A helical minibinder against a MarR family regulator

The starting design is an 88-residue minibinder of three helices, lying across a largely helical surface of its target, a MarR family transcriptional regulator from Methanomicrobia. All structures and binding changes described here are computational predictions, not observations.

Target sequence: MYEEFVGKHISYLHRYARRYYDRELEPYGIGGAQLQILMPLYKMDGISQELLAQTIKVDKTTIARSIKKLVDKGYILRQTDEKDRRSYRIFLTEKGKTTEHEMMEIFNRWENNLLSKFDNDQRE

Starting design: MFGLFPSSSILAALSSANIPVRIMKAILEVLIKILKDLLEELEESIKSSDGEDREQIKEIIKMVEKDIKYLEKLERKAERKIEKEEKQ

The binder's first helix sits against target L13, W110 and L114. Its second runs from target Y2 and I10 to Q54 and K57, and its third returns past target L51 and M44 to F118. Each mutant is made from the best design so far, called the reference, and compared with it.

The first mutant combines I10M and E41N. Binder I10, in the first helix, rests on the target's own I10, while E41, in the second, touches target Q54 and forms a salt bridge with K57. Swapping in the pair leaves a weaker predicted binder, and the starting design remains the reference. The mutant cannot be placed reliably. Asparagine cannot keep the salt bridge, but either mutation could be responsible.

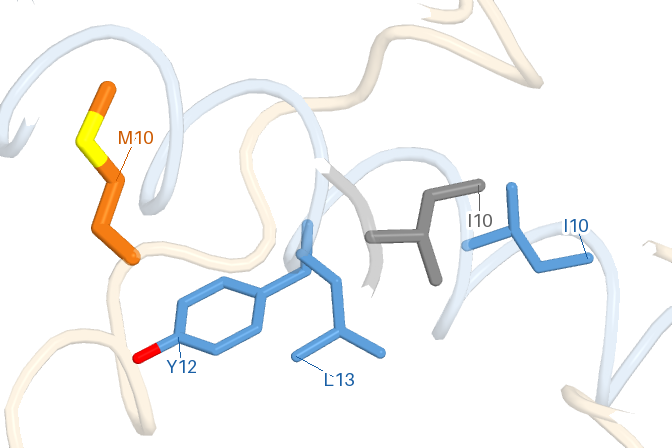
I10M overlaid on the reference pose, with the old side chain gray, the new one orange, and target I10, Y12 and L13 blue. These views use one predicted model apiece and draw its polar contacts as dashes; the text follows the consensus of the predictions, so the two can differ.

K77M changes a third-helix lysine that lies against target F118. As a result, predicted affinity is neither gained nor lost, and lysine stays. Methionine touches target L115 as well as F118, suggesting that either long side chain can cover this nonpolar patch.

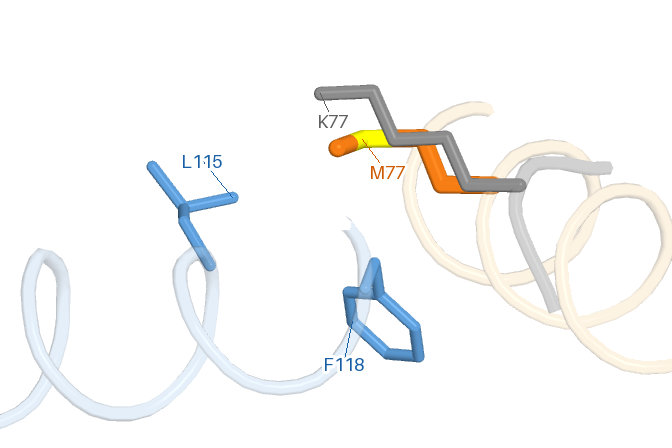
K77M beside target L115 and F118.

A17K alters the loop after the first helix, where the alanine backbone hydrogen-bonds to target K117. The prediction is that binding deteriorates, so the mutation is dropped. No dependable pose emerges, though a positive charge so near target K117 may be unwelcome.

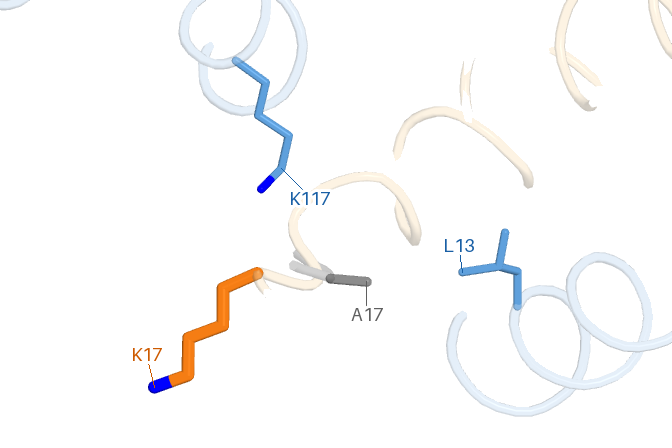
A17K overlaid on the reference pose, with target L13 and K117.

The next mutant pairs P6E in the first helix with E52L in the third. The proline has no stable target contact, and the glutamate only grazes target R89. If we introduce both, we see tighter modelled binding, and this becomes the reference. Binder E6 also lacks a stable partner, and L52 just brushes target G46 and R89. Elsewhere the first helix gains contacts with target W110 and K117, while some loop and third-helix contacts lapse. These shifts neither clearly explain the gain nor assign it to one mutation.

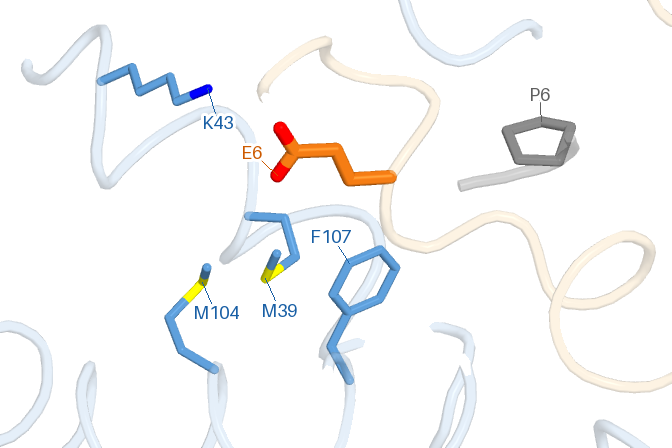
P6E, with the earlier binder overlaid on the new pose, near target M39, K43, M104 and F107.

S15R and E41I come together. First-helix S15 touches target N113, L114 and K117 and hydrogen-bonds to the L114 backbone, while binder E41 pairs with target K57. Swapping in both is expected to weaken binding, and neither is kept. The pose is uncertain; crowding by arginine and loss of the salt bridge are both plausible causes.

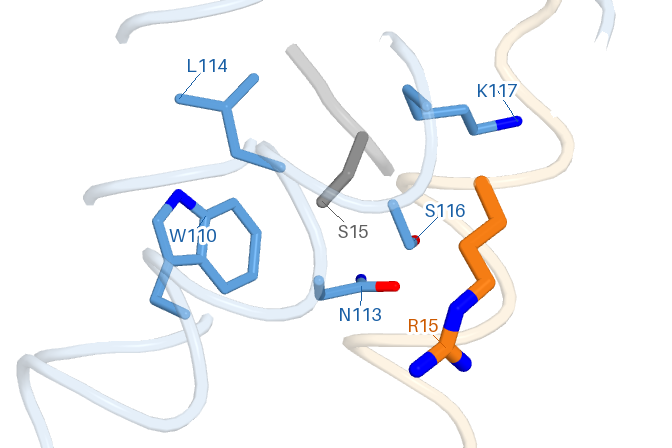
S15R overlaid on the reference pose, with target W110, N113, L114 and K117.

Q56K replaces a third-helix glutamine that lies against target M44 and I47 and hydrogen-bonds to the D45 backbone. As a result, computed affinity is lost, so glutamine stays. The mutant has no trustworthy pose, but a charged amine probably substitutes poorly for a neutral amide fitted against this target loop.

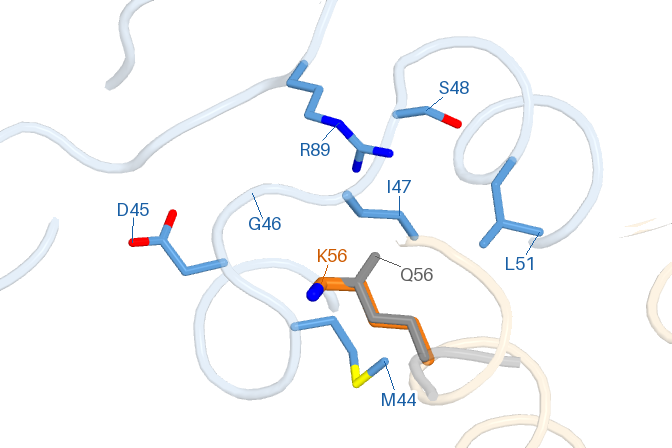
Q56K among target M44, D45, I47, L51 and R89.

S45R lengthens a second-helix residue that hydrogen-bonds to target Q54. Here predicted binding improves, and the mutant becomes the reference. Arginine keeps that bond, lies along target L51 and forms a salt bridge with E50. Its reach and charge seem to outweigh contacts lost elsewhere with target W110 and F118.

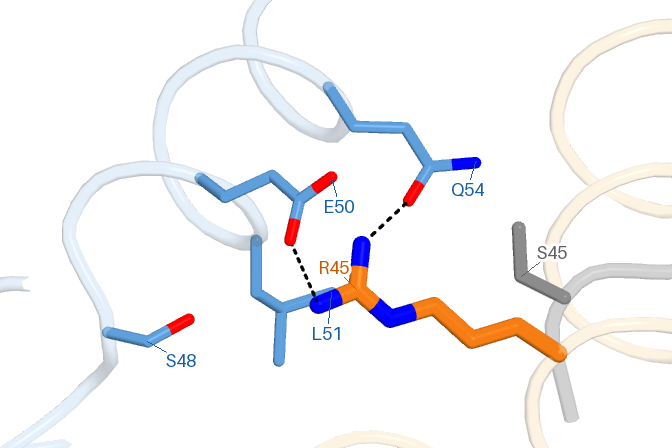
S45R with target S48, E50, L51 and Q54.

M63W changes a third-helix methionine resting on target K43. If we introduce it, modelled binding is steady, and the reference stands. Tryptophan meets target P40 and M44 instead, apparently an even trade.

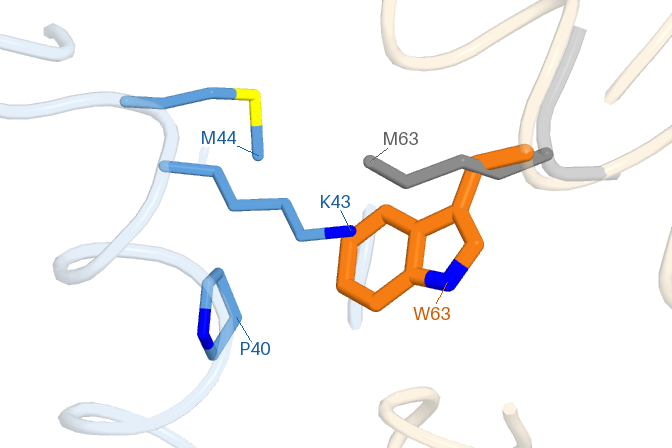
M63W beside target P40, K43 and M44.

S16Q affects the end of the first helix, where serine touches target Y16. Swapping in glutamine leaves an equally good predicted binder and is not carried forward. Glutamine finds no lasting contact, and binder A17 loses target Y12, which suggests that these contacts contribute little.

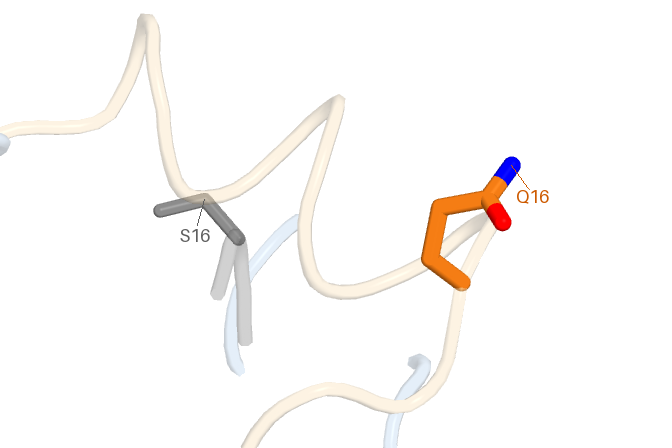
S16Q, with the earlier binder overlaid on the new pose and no target residue near enough to draw.

I19Y changes a loop residue lying on target H9 and L13. As a result, predicted affinity is gained, giving a new reference. Tyrosine preserves both contacts and adds a hydrogen bond to H9, so the benefit probably comes from combining a broad ring with a polar group. Binder F5 also gains target L35 and F107, and binder I10 gains target H14.

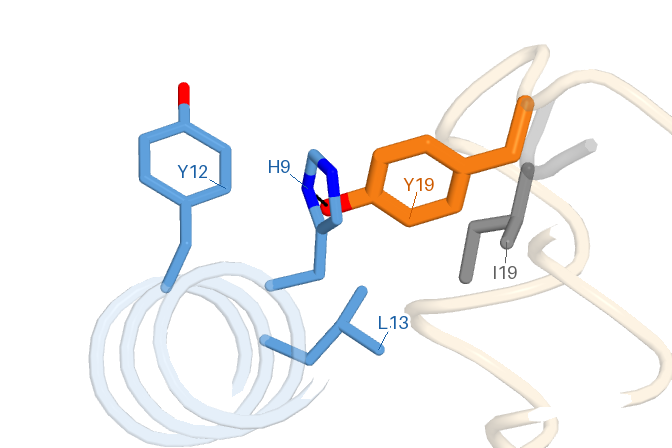
I19Y with target H9, Y12 and L13.

S8M replaces a first-helix serine that touches target F107. The computed result is that binding improves, and the mutation joins the reference. Methionine itself holds no stable contact, but binder F2 now reaches target I10 and H14, and binder L4 forms a backbone-to-backbone hydrogen bond with target T55. The benefit may be indirect, through repositioning of the binder's N-terminus.

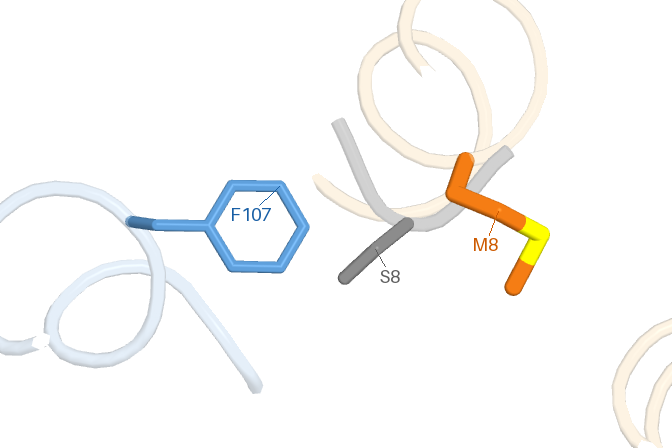
S8M near target F107.

I23L moves the branch point of a second-helix side chain touching target Y2 and H9. If we introduce it, we see steady predicted binding, and isoleucine stays. Leucine keeps target H9 and exchanges Y2 for V6, presumably burying a similar surface.

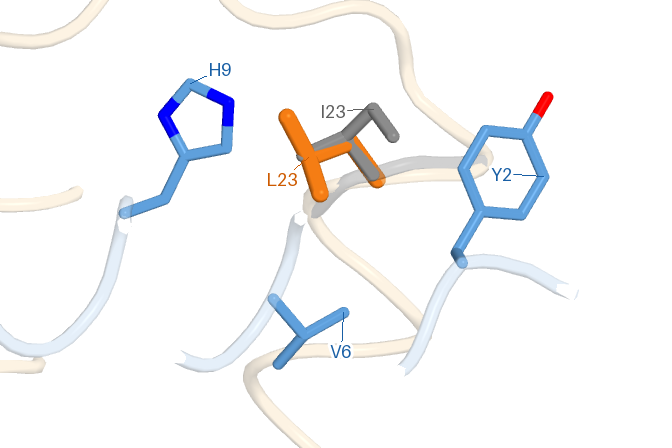
I23L with target Y2, V6 and H9.

M8A shortens the first-helix methionine, which has no stable target partner. Swapping in alanine leaves a weaker modelled binder, so methionine is retained. Alanine touches target F107 and E111, and contacts appear elsewhere, but those that binder F2 and L4 gained with S8M vanish. Serine and alanine both sit against target F107 and both fare worse than methionine, supporting the idea that the longer residue favors a better N-terminal arrangement.

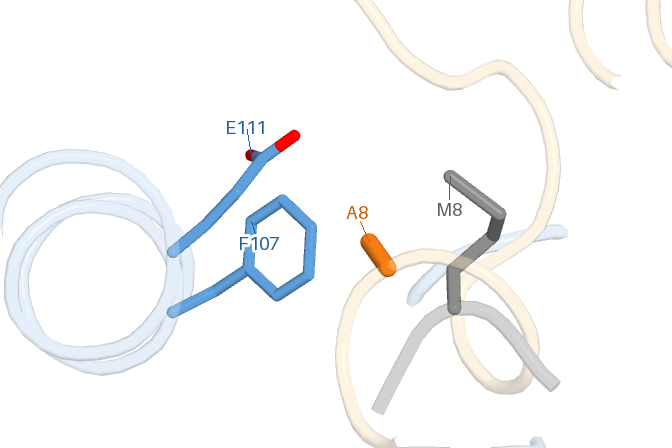
M8A beside target F107 and E111.

V30I enlarges a second-helix residue resting on target I10. Expected affinity is neither gained nor lost as a result, and valine stays. Isoleucine adds target V6, and binder I23 picks up target F5, but valine apparently covers this patch well enough.

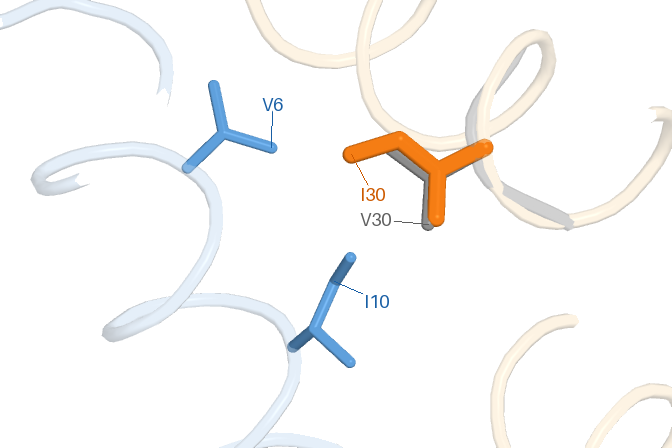
V30I with target V6 and I10.

S16Q returns in the current reference, where the serine only skims target W110. Predicted binding holds steady, and the mutation is set aside. Glutamine merely brushes target Y16 and E111, consistent with a peripheral position.

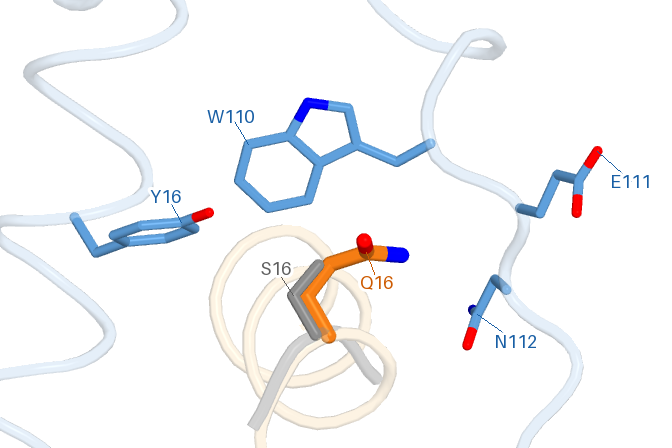
S16Q near target Y16, W110, E111 and N112.

I60V trims a third-helix residue nestled among target M44, L51 and T55. If we introduce it, computed binding stays level, and the reference is unchanged. Valine reaches the same residues, so the extra carbon seems dispensable.

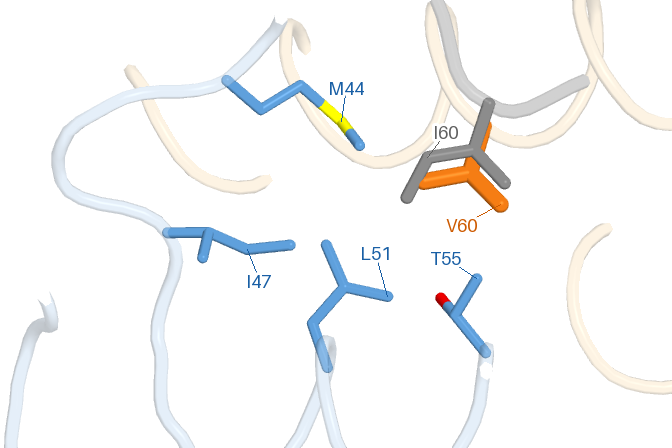
I60V among target M44, I47, L51 and T55.

M1S changes the binder's first residue, which makes glancing contact with target K57. Swapping in serine leaves an equally good binder in the prediction, and methionine stays. Serine grazes the same lysine, suggesting that neither side chain matters much here.

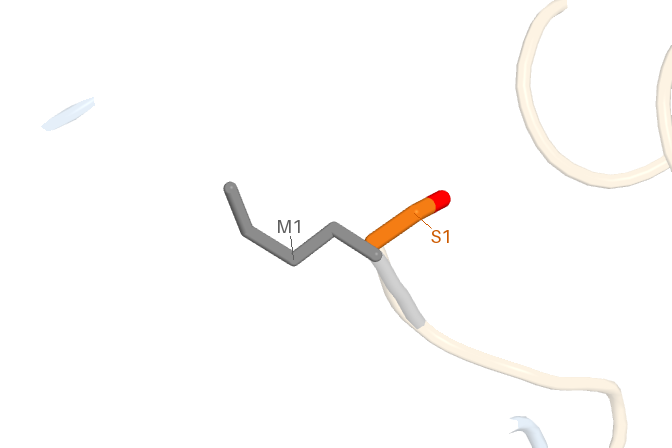
M1S, with no target residue near enough to draw.

The best design carries P6E, S8M, I19Y, S45R and E52L. It is predicted to bind far better than the starting design, and its interface is modelled with confidence.

Final design: MFGLFESMSILAALSSANYPVRIMKAILEVLIKILKDLLEELEERIKSSDGLDREQIKEIIKMVEKDIKYLEKLERKAERKIEKEEKQ

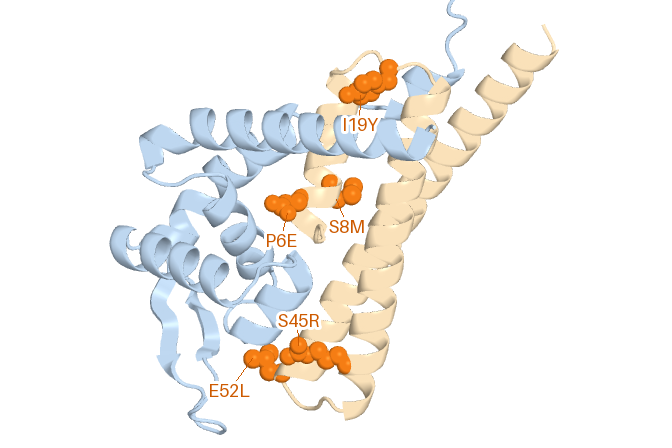
The final complex, with the target pale blue, the binder pale orange and side chains that differ from the start as orange spheres.

The predictions favor a binder that covers the target's nonpolar patches and places polar partners around them. Binder F5 lies among target Y21, L35, M39 and F107, while binder I10, L14, I27 and V30 cover the patch at target I10 and L13. Binder I57 and I60 meet target L51, and binder L74 and K77 meet target L115 and F118. Around these, the favored choices are tyrosine at 19 for target H9, arginine at 45 for target E50 and Q54, a neutral amide at 56 for the target backbone at D45, and methionine over a small residue at 8. Binder E6, which in the final complex pairs with target R18, is supported only together with L52.

The predictions disfavor lysine at binder positions 17 and 56. They also counsel keeping E41 opposite target K57, along with binder I10 and S15, although these were changed only in pairs. The substitutions tried at binder positions 1, 16, 23, 30, 60, 63 and 77 are tolerated but offer no predicted gain, even where they add a contact.